# Designing a minibinder for aldoketomutase

The target is aldoketomutase from Rhodococcus.

Target sequence: MSASPDDSRSPALRAPEIALTALRVFDLARSVAFYVDGCGLFRVHDISTDTFDAIIVGQRNGAGGGVELIRERDPAAAIEPGSGFAKLVMSVDDVEGTTTASVECGGTVVMAPRALEHLGGLVLSTVRDPDGYIVEFVQRASS

Starting binder sequence: NSEIEIIEYYKKKKGRVTVFVYLDDGGSAVWVVRRKDGKITVKGFDPKIPNAEEIVEKAKKML

Here is the predicted structure of the unmutated complex.
Amino acid sequence: MSASPDDSRSPALRAPEIALTALRVFDLARSVAFYVDGCGLFRVHDISTDTFDAIIVGQRNGAGGGVELIRERDPAAAIEPGSGFAKLVMSVDDVEGTTTASVECGGTVVMAPRALEHLGGLVLSTVRDPDGYIVEFVQRASS
Amino acid sequence: NSEIEIIEYYKKKKGRVTVFVYLDDGGSAVWVVRRKDGKITVKGFDPKIPNAEEIVEKAKKML
Repeated sequence: MSASPDDSRSPALRAPEIALTALRVFDLARSVAFYVDGCGLFRVHDISTDTFDAIIVGQRNGAGGGVELIRERDPAAAIEPGSGFAKLVMSVDDVEGTTTASVECGGTVVMAPRALEHLGGLVLSTVRDPDGYIVEFVQRASS
Repeated sequence: NSEIEIIEYYKKKKGRVTVFVYLDDGGSAVWVVRRKDGKITVKGFDPKIPNAEEIVEKAKKML
């Protein structure tokens, strides 16, 4: 069913989308390997300015949310993540496989894959990326 | 003295063994043992896991 003329008075407003989560990293190539080869994201865009280089990783077509990995050129710039950023969450098709690949690509496990009864049996795992950011892999829901 | 129960799960692929370790106190680990170019590497190894060296040696024998 396509839109009809009677829908002209009901404009469709799209909710905003969170486009990117940006993370400062110590080693850009190392982080790209973790998020691309480990997590299965895709290198979408490269950014270079006078003060930093960045690589955006995300979905193949660039749709949906992504992660911007930022390396500052100034070696005195410290990564100060603070206590307020808890984790990044990714829906994946194979939690065991993604956890395996992420560990091979520089991740360390916080919680090995398990099904959580208080979440209706949802399978998830948690790893730290190469800079210590927490990444949680959640079993993608069946369509 | 009581001992922590350990559940070990091994998932094999050609040239790689992933070890999933679960402790009854809620701790866990994931280690990846791989043969590449004649060398064995272990990624993610956590020596604080009880019996960690025995477990990883078992995984190496499964390659």

All structures and binding outcomes here are computed predictions, not measurements.

## The binder's first two strands and target Glu96

What's the verdict on swapping Arg16Ile and Phe20Met into the binder?

Result: Very unfavourable, with much weaker predicted binding. In the parent sequence, both residues sit on strand 2. Arg16 forms a salt bridge with target Glu104 and rests against Thr100, while Phe20 lies against target Glu96 and Pro113. The candidate has no reliable modelled position on the target, and neither swap can be blamed alone.

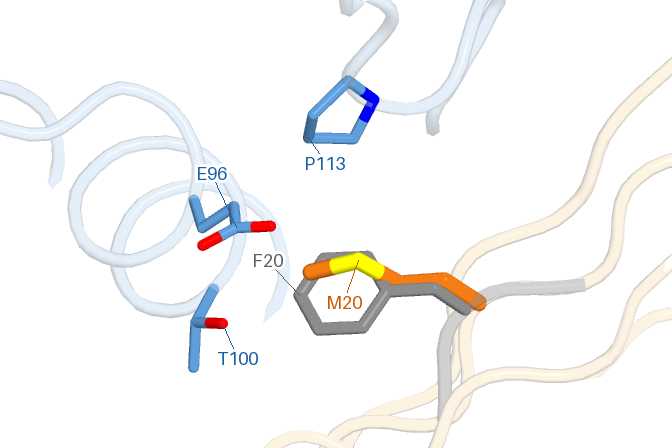
Phe20Met near target Glu96, Thr100 and Pro113, with the old side chain gray, the new one orange and target residues blue. Each close-up shows one of several predicted models, with close polar atoms joined by dashes; a bond that most other predictions lack is treated as absent in the text.

Is Phe20Ile by itself a gain or a loss for binding?

Result: Seemingly a large loss, as predicted. With this single swap, a convincing complex no longer forms. Isoleucine is still hydrophobic, but it is shorter and branches near the backbone, so it probably cannot cover target Glu96 and Pro113 as the flat ring does.

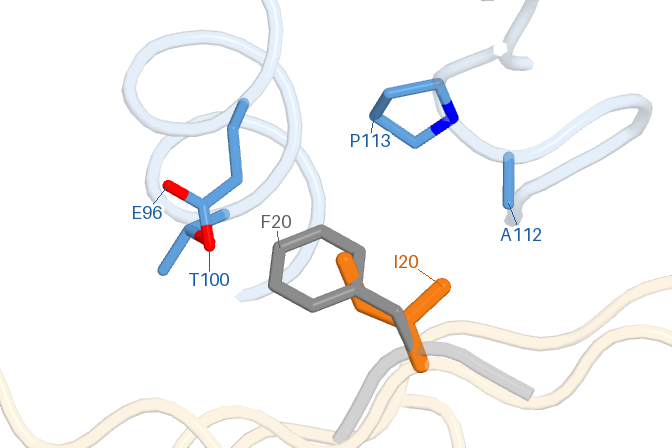
Phe20Ile beside target Glu96, Thr100, Ala112 and Pro113.

Does pairing Tyr9Arg with Phe20Met improve or worsen binding?

Result: Neither; the prediction looks neutral, and the parent sequence stays. On binder strand 1, Tyr9 leans on target Glu96, whereas Arg9 forms a salt bridge with it. Met20 keeps the ring's contacts with target Glu96 and Pro113, and binder Ser28 gains a hydrogen bond to the backbone of target Val110. A benefit from one swap may be offsetting a cost from the other.

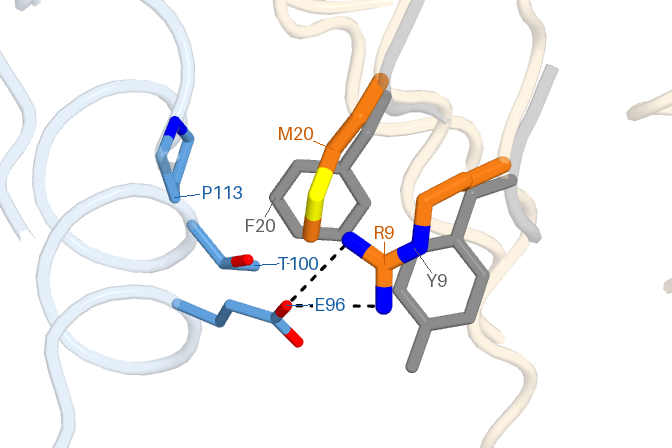
Tyr9Arg and Phe20Met with target Glu96, Thr100 and Pro113.

Does Tyr9Arg with Lys36Arg do anything to binding at all?

Result: Yes, it strengthens predicted binding, and this candidate becomes the parent sequence. Arg9 again replaces simple packing with a salt bridge to target Glu96, this time with binder Phe20 intact. Position 36, on binder strand 3, has no lasting target contact before or after. The new charge pair is the likelier cause, although the swaps are not tested separately.

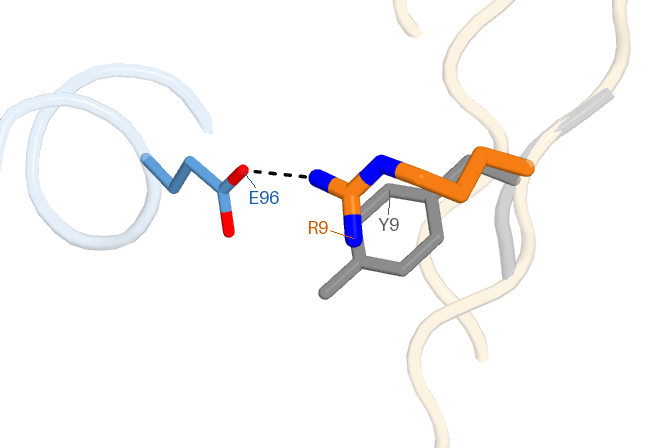
Tyr9Arg next to target Glu96.

## The binder's sheet across the target's helix and loop

Does Gly27Ser tend to improve or spoil binding?

Result: It seems to do neither in the prediction, so the swap is not kept. On binder strand 3, glycine and serine alike only graze target Arg114. The added hydroxyl apparently finds nothing useful to do.

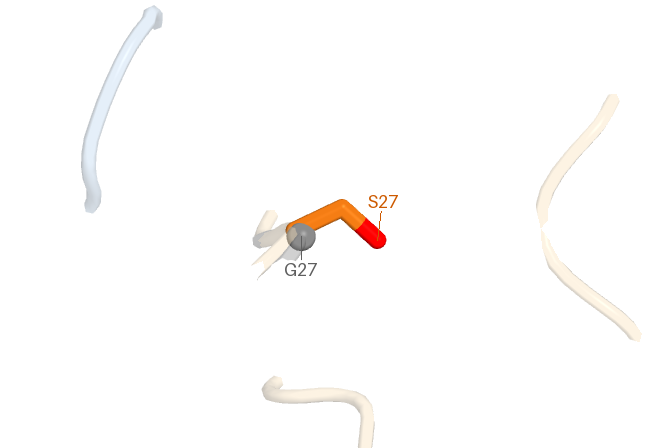
Gly27Ser, with no target residue near enough to be drawn.

What's the verdict on Thr18Asp together with Tyr22Leu?

Result: Strongly unfavourable, with far weaker computed binding and no dependable bound arrangement. On strand 2 of the parent sequence, Thr18 touches and hydrogen-bonds to target Thr100. Tyr22 lies along target Ala112, Pro113 and Arg114 and hydrogen-bonds to the Pro113 backbone. Leucine has neither ring nor hydroxyl, and aspartate brings negative charge toward an acidic helix, so either swap could be responsible.

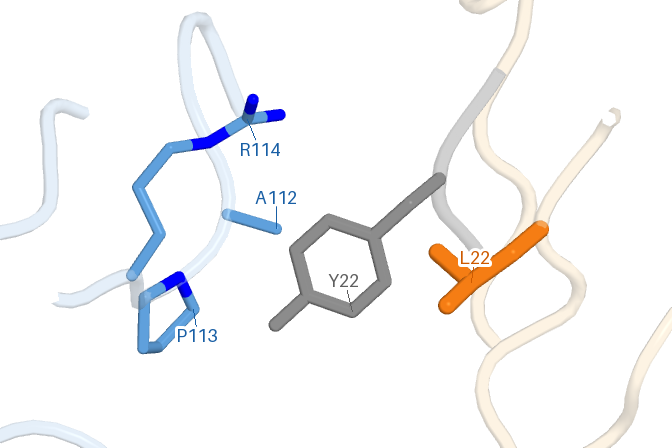
Tyr22Leu overlaid on the parent's pose, with target Ala112, Pro113 and Arg114.

Is the candidate carrying Val30Trp and Arg34Lys a gain or a loss?

Result: Seemingly a heavy loss in predicted binding. Both positions are on binder strand 3, where Val30 nestles among target Thr99, Val103, Val109 and Ala112, and Arg34 forms a salt bridge with target Glu104. The candidate cannot be placed with confidence. Since lysine keeps the charge, the bulk of tryptophan is the stronger suspect, though that remains an inference.

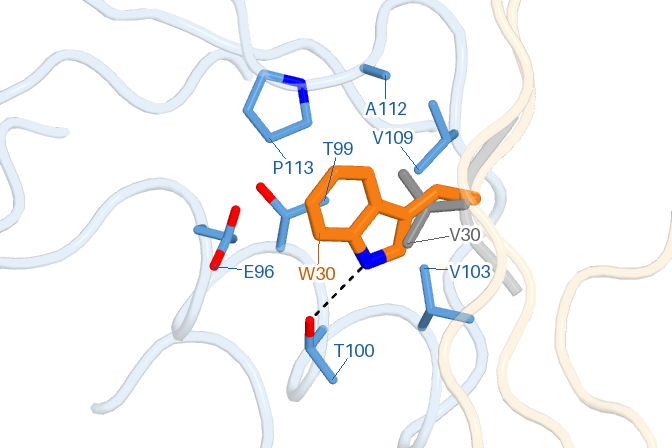
Val30Trp among target residues including Thr99, Val103, Val109 and Ala112.

Can you tell whether Phe20Trp with Arg34Phe improves or worsens binding?

Result: It greatly worsens modelled binding, leaving no trustworthy complex to inspect. Tryptophan may be too large for the place Phe20 occupies against target Glu96 and Pro113. Phenylalanine at binder position 34 has no charge to pair with target Glu104. The two possible costs cannot be separated.

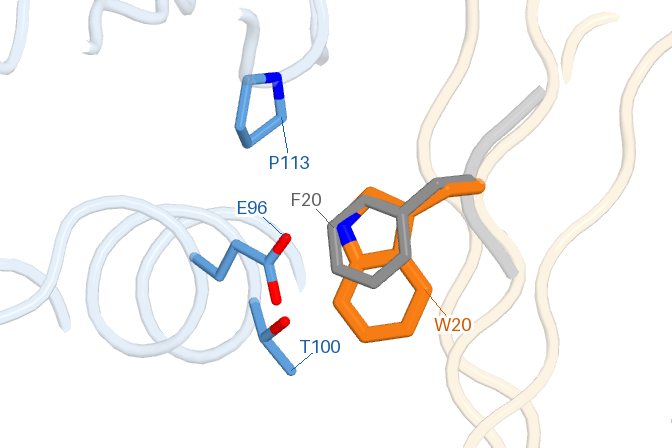
Phe20Trp with target Glu96, Thr100 and Pro113.

Do Val30Met and Lys43Met do anything to binding at all?

Result: Yes, they weaken it sharply in the prediction. Met30 reaches target Thr100 and Pro113 but gives up valine's contact with Ala112. On binder strand 4, Lys43 touches target Val103 and Glu104, while the uncharged Met43 touches only Glu104. Target Thr100 also loses its hydrogen bond from binder Thr18 and its packing with binder Val32, which suggests that the sheet sits less well against the helix.

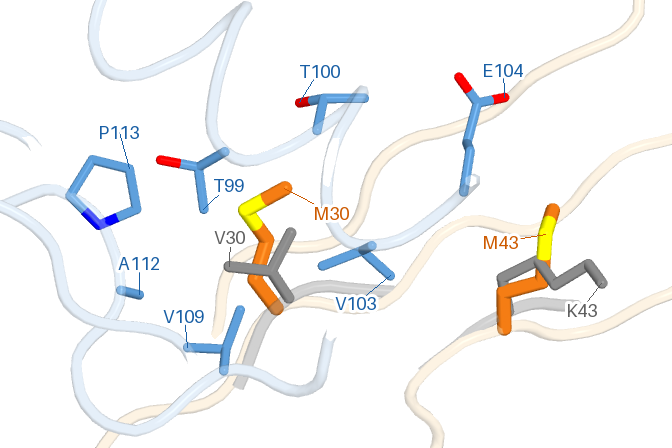
Val30Met and Lys43Met with target residues including Thr100, Val103, Glu104, Ala112 and Pro113.

## The margins of the interface

Does Lys11Arg combined with Gly26Ala tend to improve or spoil binding?

Result: It tends to spoil predicted binding badly, and the candidate's placement becomes uncertain. Lys11, on binder strand 1, forms a salt bridge with target Glu96, which arginine could in principle keep. Gly26, on strand 3, only brushes target Arg114. These contacts do not explain the loss; perhaps the binder needs a backbone shape at position 26 that glycine adopts more easily.

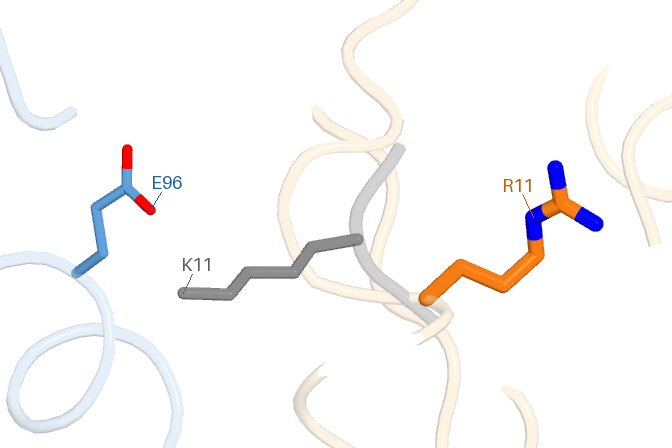
Lys11Arg overlaid on the parent's pose, beside target Glu96.

What's the verdict on Ala29Pro?

Result: Very unfavourable, with binding expected to be much weaker. Ala29 has only glancing contact with target Val109 and Ala112, yet the proline candidate finds no reliable fit. Proline lacks the backbone NH used in strand pairing, so it probably distorts binder strand 3 between two contact residues, Ser28 and Val30.

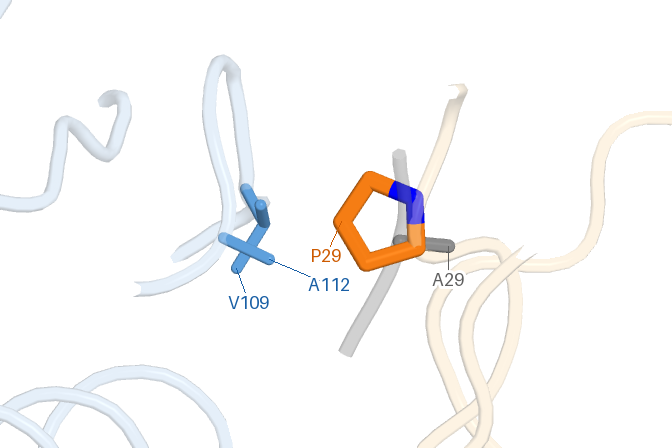
Ala29Pro overlaid on the parent's pose, with target Val109 and Ala112.

Would you call Val21Ile a gain or a loss for binding?

Result: Seemingly a gain in predicted binding, and the swap joins the parent sequence. Either residue at this strand 2 position hardly reaches target Ala112, so direct contacts do not account for it. The extra carbon may improve the binder's own packing and steady its neighbours, Phe20 and Tyr22.

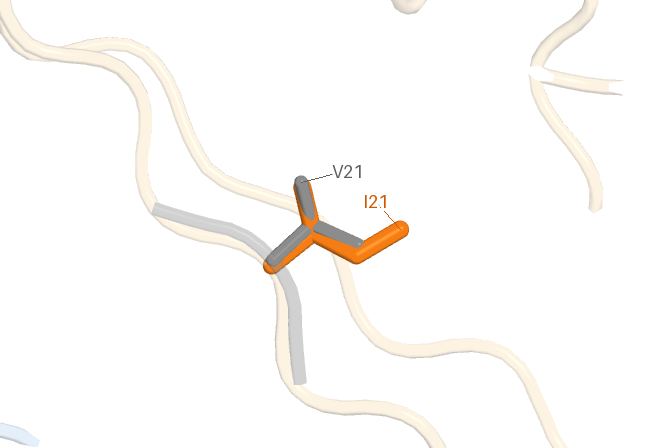
Val21Ile, with no target residue close enough to show.

Does Tyr22Lys improve or worsen binding to the target?

Result: It worsens computed binding severely, and no credible complex emerges. Lysine lacks the ring that lies along target Ala112, Pro113 and Arg114, and it may not reproduce the hydrogen bond to the Pro113 backbone. It would also put positive charge near target Arg114. As a lone swap, it points directly to the value of this tyrosine.

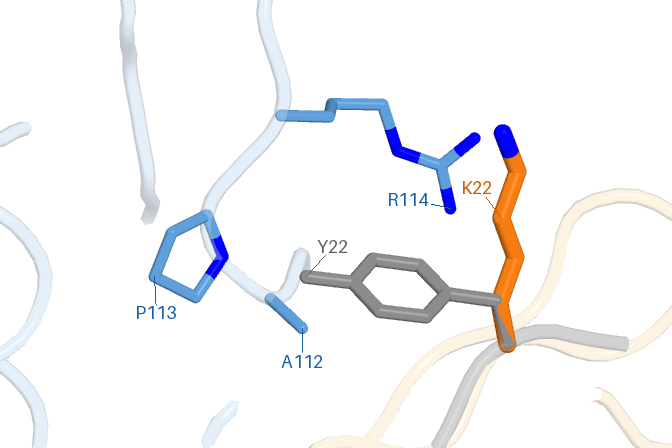
Tyr22Lys overlaid on the parent's pose, with target Ala112, Pro113 and Arg114.

Do Glu8Ala and Trp31Phe do anything to binding at all?

Result: Yes, they strengthen modelled binding, and both pass into the parent sequence. Neither position, on binder strands 1 and 3 respectively, holds a steady contact with the target before or after, and binder Val30 even loses its contact with target Thr99. The contacts leave the gain unexplained. An effect on the binder's own fold is possible, from either swap or both.

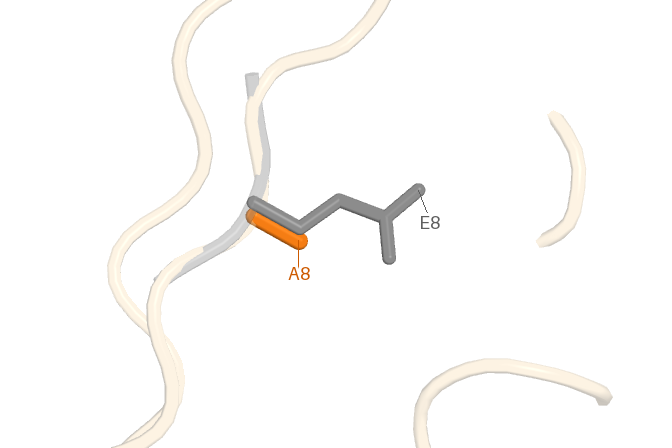
Glu8Ala, with no target residue within drawing range.

## The surface around target Glu96 and Pro113

Does Arg9Ser with Phe20Leu tend to improve or spoil binding?

Result: It tends to spoil it, by a wide predicted margin. Serine is short and uncharged, and the salt bridge from binder position 9 to target Glu96 disappears. Leu20 still meets target Glu96 but no longer reaches Pro113. Both losses plausibly contribute.

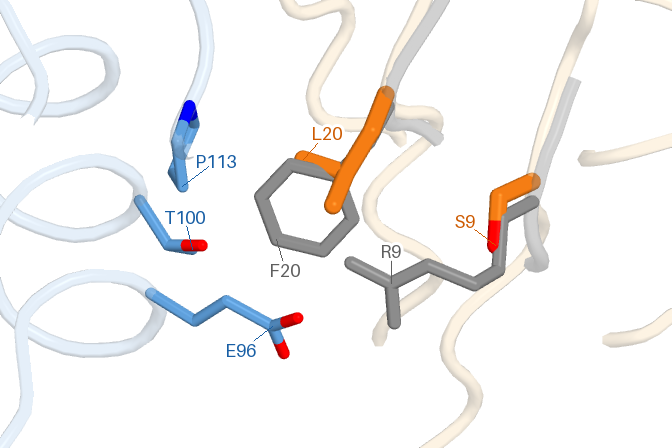
Arg9Ser and Phe20Leu with target Glu96, Thr100 and Pro113.

What's the verdict on Arg9Gly plus Tyr22Glu?

Result: Strongly unfavourable, with far weaker predicted binding. Glu22 gains a salt bridge with target Arg114 but gives up tyrosine's packing and its hydrogen bond to the target's Pro113 backbone. Gly9 loses the salt bridge to target Glu96 and may loosen its own strand. One new charge pair apparently cannot repay all this.

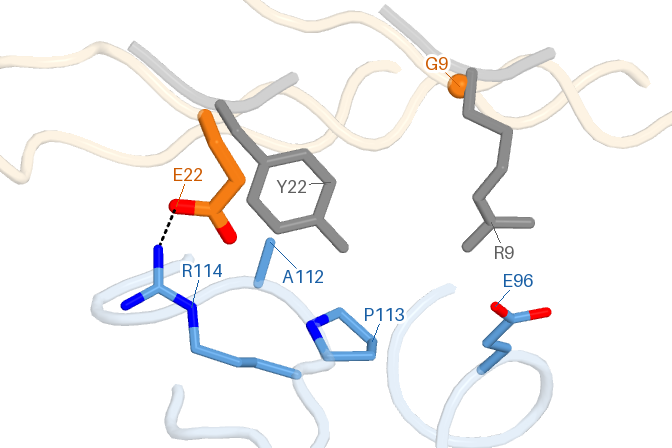
Arg9Gly and Tyr22Glu with target Glu96, Ala112, Pro113 and Arg114.

Is Phe20Tyr with Val32Ile a gain or a loss, in your view?

Result: Seemingly a large loss in computed binding. Tyr20 keeps the ring's packing and adds hydrogen bonds to target Thr100 and the Glu96 backbone. On strand 3, Ile32 touches target Thr100, Val103 and Glu104 just as valine does, and binder Lys43 gains a hydrogen bond to the target's Glu104 backbone. However, binder Thr18 loses its hydrogen bond to target Thr100, and binder Val30 loses contact with target Val103. The larger side chains may displace better interactions than they create.

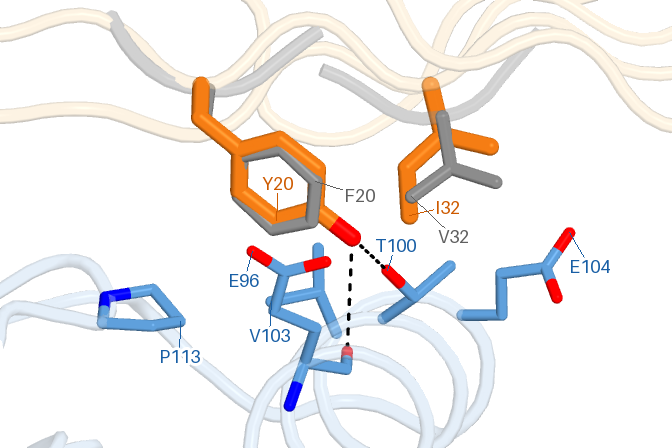
Phe20Tyr and Val32Ile with target Glu96, Thr100, Val103, Glu104 and Pro113.

## The whole interface

The best candidate carries Glu8Ala, Tyr9Arg, Val21Ile, Trp31Phe and Lys36Arg. It is predicted to bind far better than the starting binder, with a confidently modelled interface.

Final binder sequence: NSEIEIIARYKKKKGRVTVFIYLDDGGSAVFVVRRRDGKITVKGFDPKIPNAEEIVEKAKKML

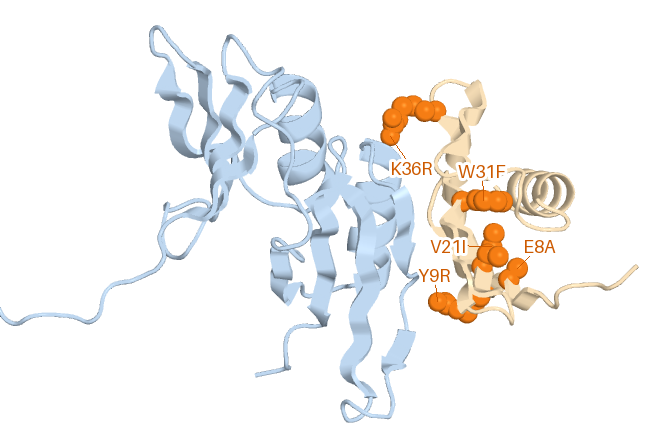
The final complex, with the target pale blue, the binder pale orange and side chains that differ from the start as orange spheres.

The predictions favour positive side chains facing the target's acidic helix: binder Arg9 and Lys11 for target Glu96, and binder Arg34 for target Glu104, with binder Lys43 alongside. In the middle of the sheet, they favour compact residues. Binder Thr18 hydrogen-bonds to target Thr100, on which binder Arg16 also rests, and binder Val30 and Val32 fit around target Val103.

Toward the target's loop, the predictions favour two aromatic rings on the binder. Phe20 spans target Glu96 and Pro113, while Tyr22 covers target Ala112 to Arg114 and bonds to the backbone there, as binder Ser28 also does. Methionine at position 20 is tolerated in the candidate that also gains Arg9, but every other candidate replacing Phe20 fares far worse.

The changes to avoid are proline in strand 3, replacement of either ring and, judging only from paired swaps, extra bulk at binder positions 30 and 32 or loss of the positive charges facing the helix. With those contacts preserved, the predictions favour exploring positions that scarcely meet the target, for example with conservative hydrophobic swaps at binder positions 21 and 31.